# Editing a helical minibinder against a DUF402 protein from Marinitoga

A methionine flanked by aspartates, just where a strand gives way to a helix, marks the chosen site on this DUF402 domain-containing protein from Marinitoga. The starting design against it was a minibinder of 69 residues. Nothing here was measured: every structure and every effect on binding was predicted.

Target sequence: MKMKDYIFYLNEKKETLVSPTRKVEVNIDEIMEFDNYYGIERKWITLDNHNSIEKIKRLVIPEKLIMLTTFKTAFNSPLKDYLIYIDFGKYSSKNNSIEFIDLELDIIIKRDLKFVIDDMDELILEYRRKNIQQSDFFNVLEYSTFLINHFEQLGVLNTLKQNLSDESIEWLLNI

Starting binder: GRDRDDDDDEEFARMFRLLYQLANYFLRNSSYDRGDDRSRRNGKQAKALFRLIDTFEKQYDRRRRDRRR

All residues named from 115 upward belong to the target, and lower numbers to the binder. The methionine, M120, lay against L22 and F26 from the binder's first helix and Q45 and L49 from its second. Around it, binder arginines and a lysine paired with the target's D118, D121, E142 and E152. At each step, a script applied edits to the template, meaning the best design so far.

## Step 1: R14E + L22N

R14E + L22N came out behind the starting design in the prediction. In the first helix, R14 had formed a salt bridge with E142, whereas glutamate put a like charge beside it. N22 gave up leucine's nonpolar contacts with M120 and L141 for a hydrogen bond to T145. Either change could have been costly, and neither was kept.

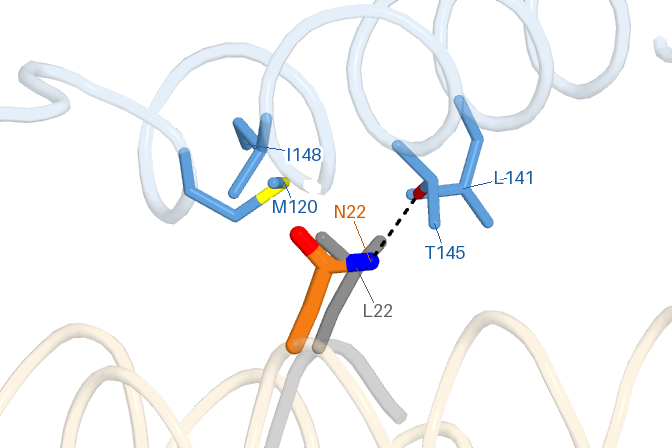
L22N beside target M120, L141, T145 and I148, with the old side chain gray, the new one orange and target residues blue. Throughout, dashed lines are the polar contacts of just the one model drawn; the text counts only contacts that most of the models share.

## Step 2: E11Y + R51D + T55D

With E11Y + R51D + T55D, predicted affinity rose. E11 had only grazed Q134, while tyrosine lay against it and formed a hydrogen bond. On the second helix, D55 replaced threonine's hydrogen bond to R128 with a salt bridge, and position 51 lost a backbone hydrogen bond to the same arginine. Better charge matching around R128 plausibly helped, as may the tyrosine ring. All three edits entered the template.

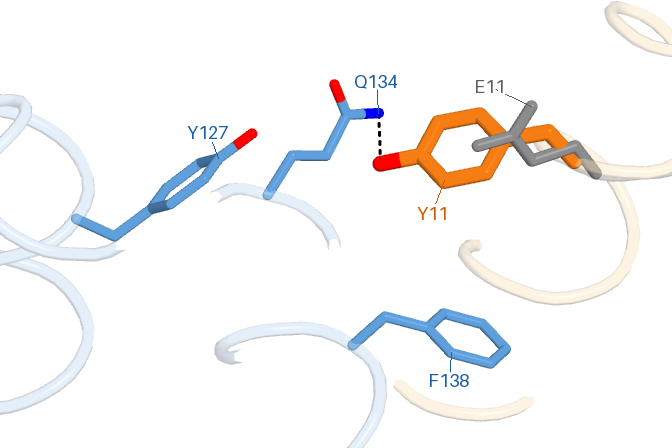
E11Y with target Y127, Q134 and F138.

## Step 3: Q45K + D55W

Q45K + D55W was predicted to be severely damaging and was discarded. In the template, Q45 hydrogen-bonded to the backbone of M120 and D121, and D55 paired with R128. The variant could not be placed reliably, so its contacts were unknown. Lysine's side chain cannot accept hydrogen bonds and tryptophan has no charge, so both anchors may have failed.

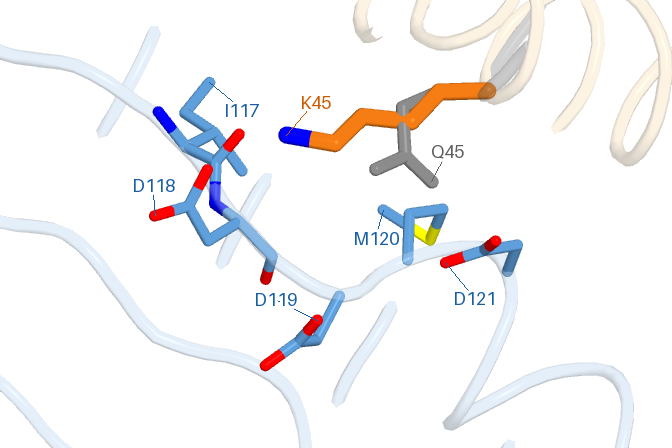
Q45K laid onto the template's pose, near target I117 through D121.

## Step 4: M15V + R38V + L52M

Predicted affinity fell sharply with M15V + R38V + L52M, leaving the template unchanged. V15 still met F138, and M52 kept leucine's contacts with I124 and F137 while adding Y127. V38 stayed against V116 but could not make arginine's salt bridge to D118. That was the most visible loss, though the other edits might have contributed.

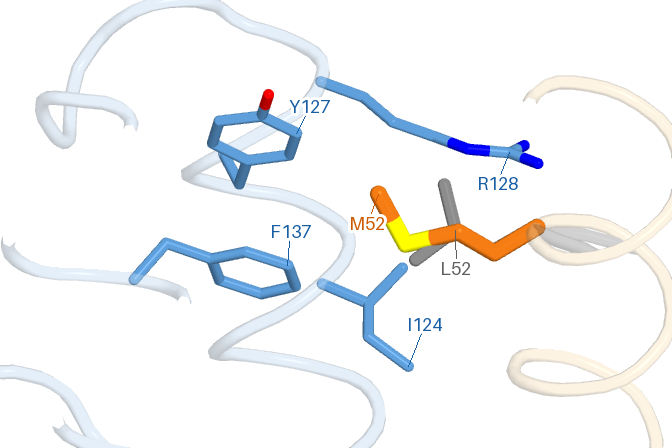
L52M among target I124, Y127, R128 and F137.

## Step 5: A13R + Y25F

A13R + Y25F came out ahead in the prediction and became the template. Position 13 had no lasting target contact before or after. F25 sat against F115, I117, I148 and E152, just as tyrosine had. This largely nonpolar patch may prefer a ring without a hydroxyl, but the unchanged contacts did not explain the gain.

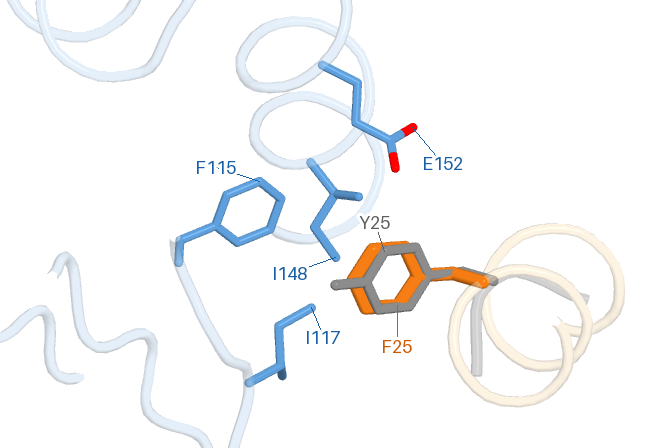
Y25F against target F115, I117, I148 and E152.

## Step 6: Y20K + L22N

The Y20K + L22N variant was expected to be a weaker binder and was dropped. Neither residue at position 20 engaged the target steadily. N22 stayed against M120 and hydrogen-bonded to T145, but lost leucine's contact with L141. The new bond probably did not repay the cost of removing water from an amide in nonpolar surroundings.

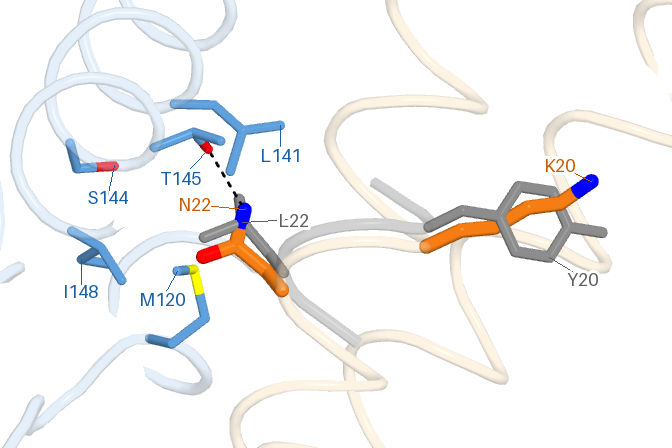
Y20K + L22N, with target M120, L141, S144, T145 and I148.

## Step 7: L52Y + F56M

L52Y + F56M came out far behind in the prediction and was not retained. Tyrosine added Y127 and R128 to leucine's neighbours, I124 and F137, while M56 lost the contact that phenylalanine had made with Y127. The R38 salt bridge to D118 also disappeared, suggesting that the larger residue at 52 may have shifted the second helix.

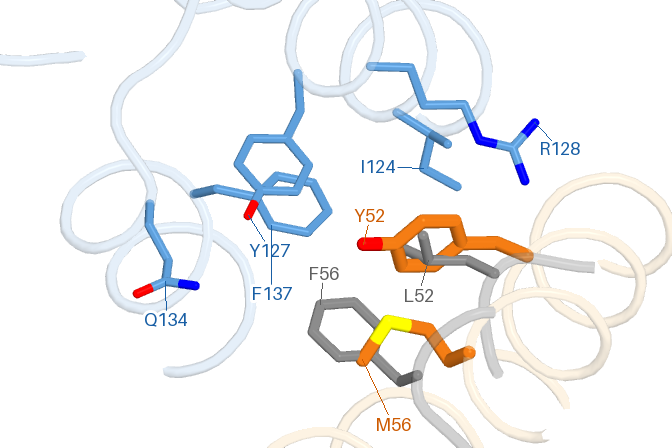
L52Y + F56M near target I124, Y127, R128 and F137.

## Step 8: L22V + F25L + F56P

L22V + F25L + F56P was predicted to be highly damaging, so the template stood. No dependable bound arrangement emerged. The edits shrank side chains that had covered M120 and L141, the patch around F115, and Y127, respectively. Proline, lacking a backbone amide hydrogen, could also have disrupted the second helix.

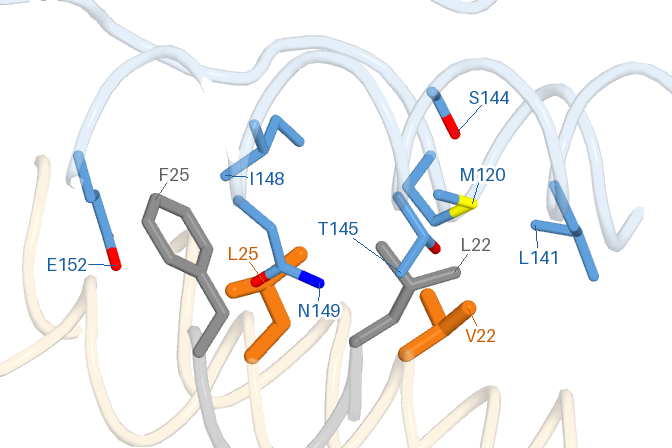
L22V + F25L with target residues including M120, L141, I148 and E152.

## Step 9: M15L + L22N + K44R

Predicted affinity fell with M15L + L22N + K44R, and the edits were set aside. L15 preserved the contact with F138, while R44 lost lysine's marginal contact with D121. N22 again traded L141 for a hydrogen bond to T145. Elsewhere, Y11 no longer rested against Q134 and Q21 lost its hydrogen bond to N149, consistent with a less well seated first helix.

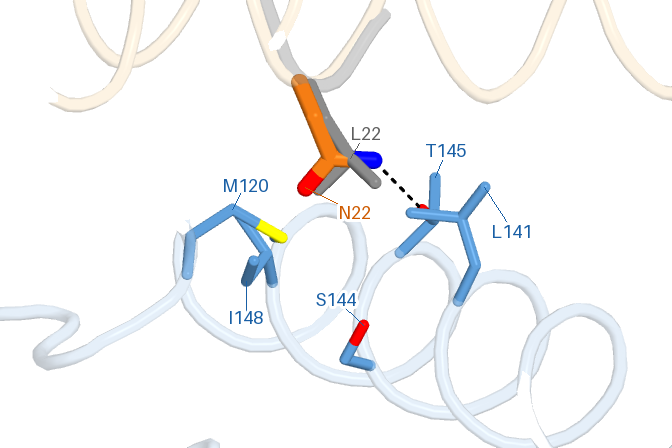
L22N facing target M120, L141, S144, T145 and I148.

## Step 10: R38Y + Q45L

R38Y + Q45L was expected to give a much weaker binder and was rejected. Y38 still lay against V116, and L45 against M120 and D121, but the salt bridge to D118 and the hydrogen bonds to the target backbone were gone. A48 also parted from D121, and L49 from M120. This stretch of the target appeared to need polar partners as well as close packing.

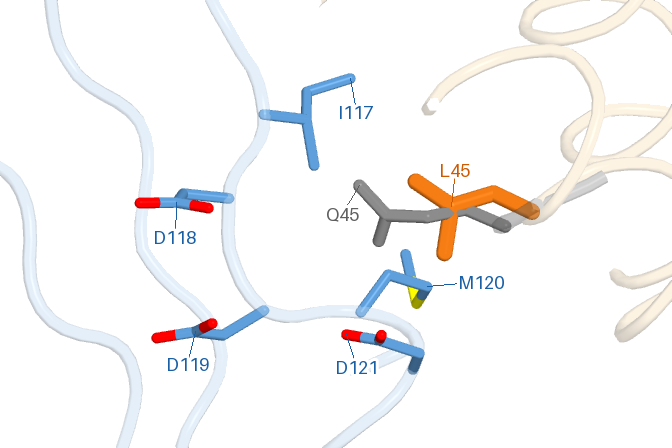
Q45L beside target I117 through D121.

## Step 11: M15F + L49R + F56L

The prediction put M15F + L49R + F56L far behind the template, which was retained. The model found no trustworthy placement for the variant. L49 had nestled against M120 and I124, where arginine would probably bury a charge. Extra bulk beside F138 and removal of the ring beside Y127 were other possible causes.

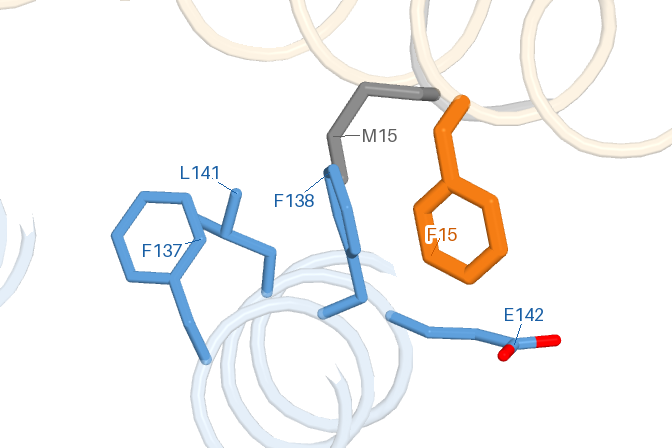
M15F with target F137, F138, L141 and E142.

## Step 12: L19P + A48G

With L19P + A48G, predicted affinity fell steeply, and neither edit survived. Proline made firmer contact with L141 than leucine had, but Y11 drew away from Q134 and F138, and L18 from F138. G48 lost alanine's contact with D121 and only brushed I124. Both proline and glycine tend to destabilize helices, which may have outweighed new contacts made by K44, Q45 and L52.

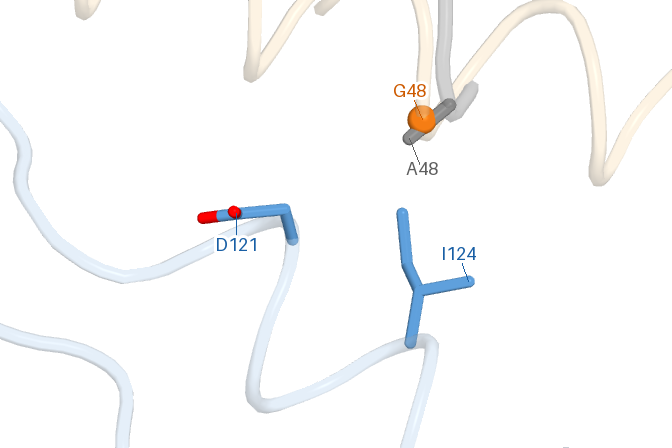
A48G next to target D121 and I124.

## Step 13: L22W + R28Q

L22W + R28Q was predicted to be damaging and was not adopted. Tryptophan kept M120, left L141 and spread across I117, S144, T145 and I148, with a hydrogen bond to T145. It may have crowded F25, which lost F115 and I148, and Q21, which lost T145. Q28 also gave up arginine's salt bridge to E152, so size alone could not be blamed.

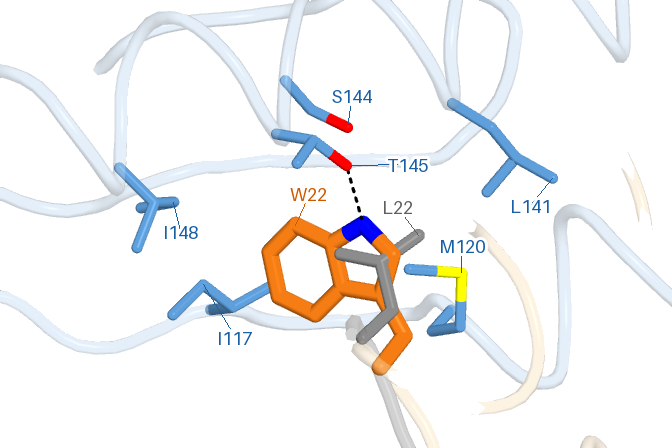
L22W amid target I117, M120, L141, S144, T145 and I148.

## Step 14: R14E + Q45E

R14E + Q45E was predicted to be advantageous, and both edits joined the template. E45 kept glutamine's hydrogen bonds to the backbone of M120 and D121 and added the backbone of D119, while R38 gained a bond to the backbone of I117. Free backbone amides at the start of a helix suit a carboxylate, which may have offset the nearby negative charge of D121. E14 stayed against F138 but lost the salt bridge to E142, so it might have been a passenger or even a cost.

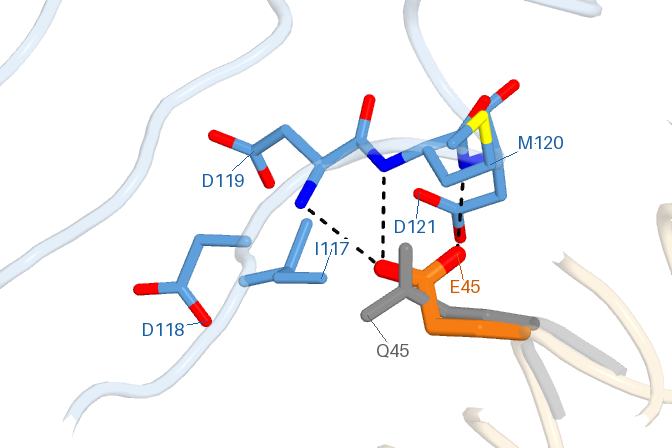
Q45E alongside target I117 through D121.

## Step 15: L22P + E45D

L22P + E45D came out behind in the prediction and was discarded. Proline only skimmed M120, L141 and T145. The shorter D45 kept the bond to the backbone of D121 but lost those to D119 and M120, suggesting that reach mattered as well as charge. Contacts shifted along the first helix too: Y11 and E14 left F138, while R17 paired with E142.

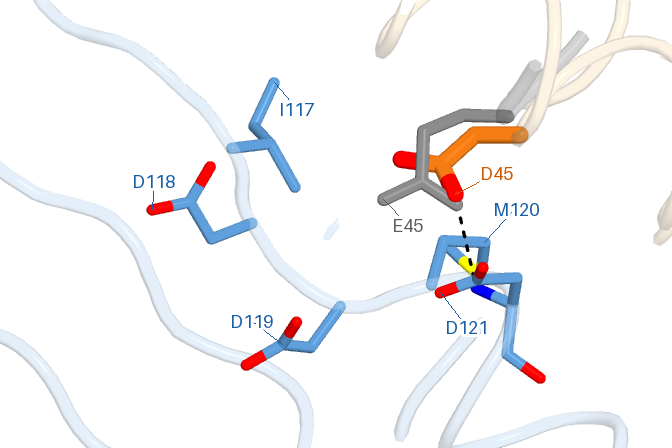
E45D near target I117 through D121.

## Step 16: D5V + R64K

D5V + R64K was predicted to be tolerated, with essentially no change. These positions, near opposite ends of the binder chain, had no persistent contact with the target in either form, which fitted the neutral outcome. The template stayed as it was.

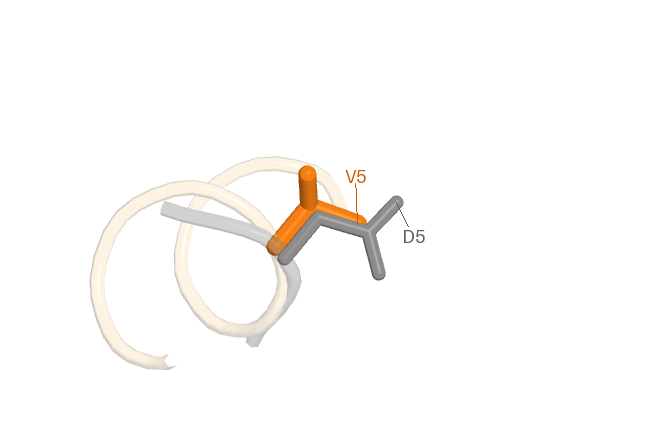
D5V, with no target residue close enough to be drawn.

## Step 17: Q21T + L22T

Q21T + L22T brought a large fall in predicted affinity and was dropped. T21 remained against T145 but lost glutamine's hydrogen bond to N149. T22, like asparagine, bonded to T145 and lost L141 while keeping M120. R38 also lost its bond to the backbone of I117, and E45 came near the like charge of D119. Threonine's short, branched side chain may have suited neither the helix nor the interface.

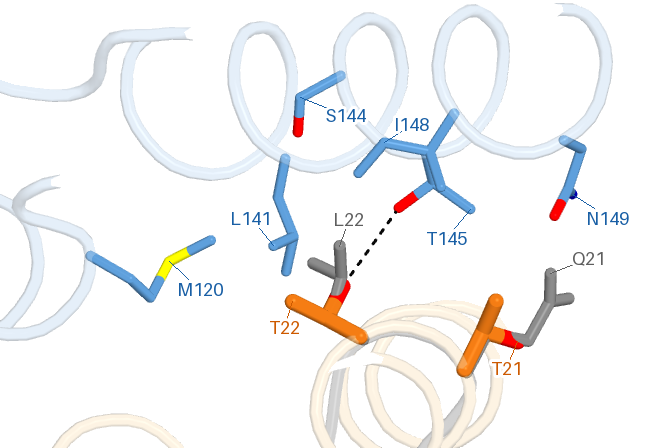
Q21T + L22T with target residues including M120, L141, T145 and N149.

## Step 18: L22N + E45Q

The L22N + E45Q variant was expected to be a weaker binder and was not kept. N22 once more exchanged L141 for a bond to T145, and F25 lost contact with E152. With glutamine restored at 45, its bond to the D119 backbone vanished, as did the bond from R38 to I117. This supported a role for E45 without isolating it.

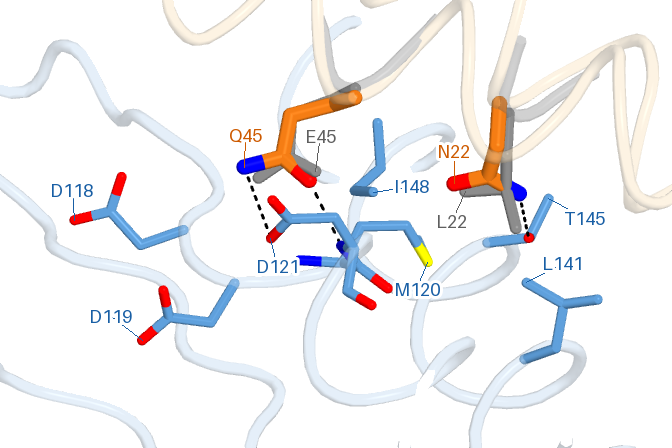
L22N + E45Q with target residues including D119, M120, D121, L141 and T145.

## The resulting design

The best design was the template from step 14, carrying E11Y + A13R + R14E + Y25F + Q45E + R51D + D55 in place of T55. It came out far ahead of the start in the prediction, with a confidently modelled interface.

Final binder: GRDRDDDDDEYFREMFRLLYQLANFFLRNSSYDRGDDRSRRNGKEAKALFDLIDDFEKQYDRRRRDRRR

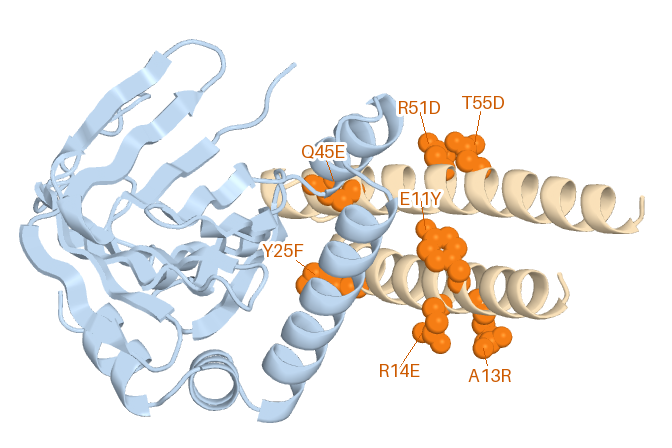
The whole final complex, with the target pale blue, the binder pale orange and side chains that differ from the start as orange spheres.

## What this target wants from a binder

The predictions favored a nonpolar core around target M120, supplied by binder L22, F26 and L49. L18 and F25 extended it toward L141 and I148, and L52 and F56 toward I124 and Y127. Every replacement of L22, whether polar, smaller or larger, fell behind, although each came with other edits.

Around the core, they favored polar side chains with enough reach: glutamate at 45 for the backbone of D119 through D121, arginines at 38 and 41 for D118, arginine at 28 for E152, glutamine at 21 for N149 and aspartate at 55 for R128. Tyrosine at 11 covered Q134 and F138. Because edits came in groups, these individual roles remained inferences.

The predictions argued against proline or glycine in the contacting helices, a charge at 49, an uncharged residue at 38, loss of the ring at 56, and a short, nonpolar or positive side chain at 45. New contacts seldom helped when they came at the expense of the core or its polar anchors.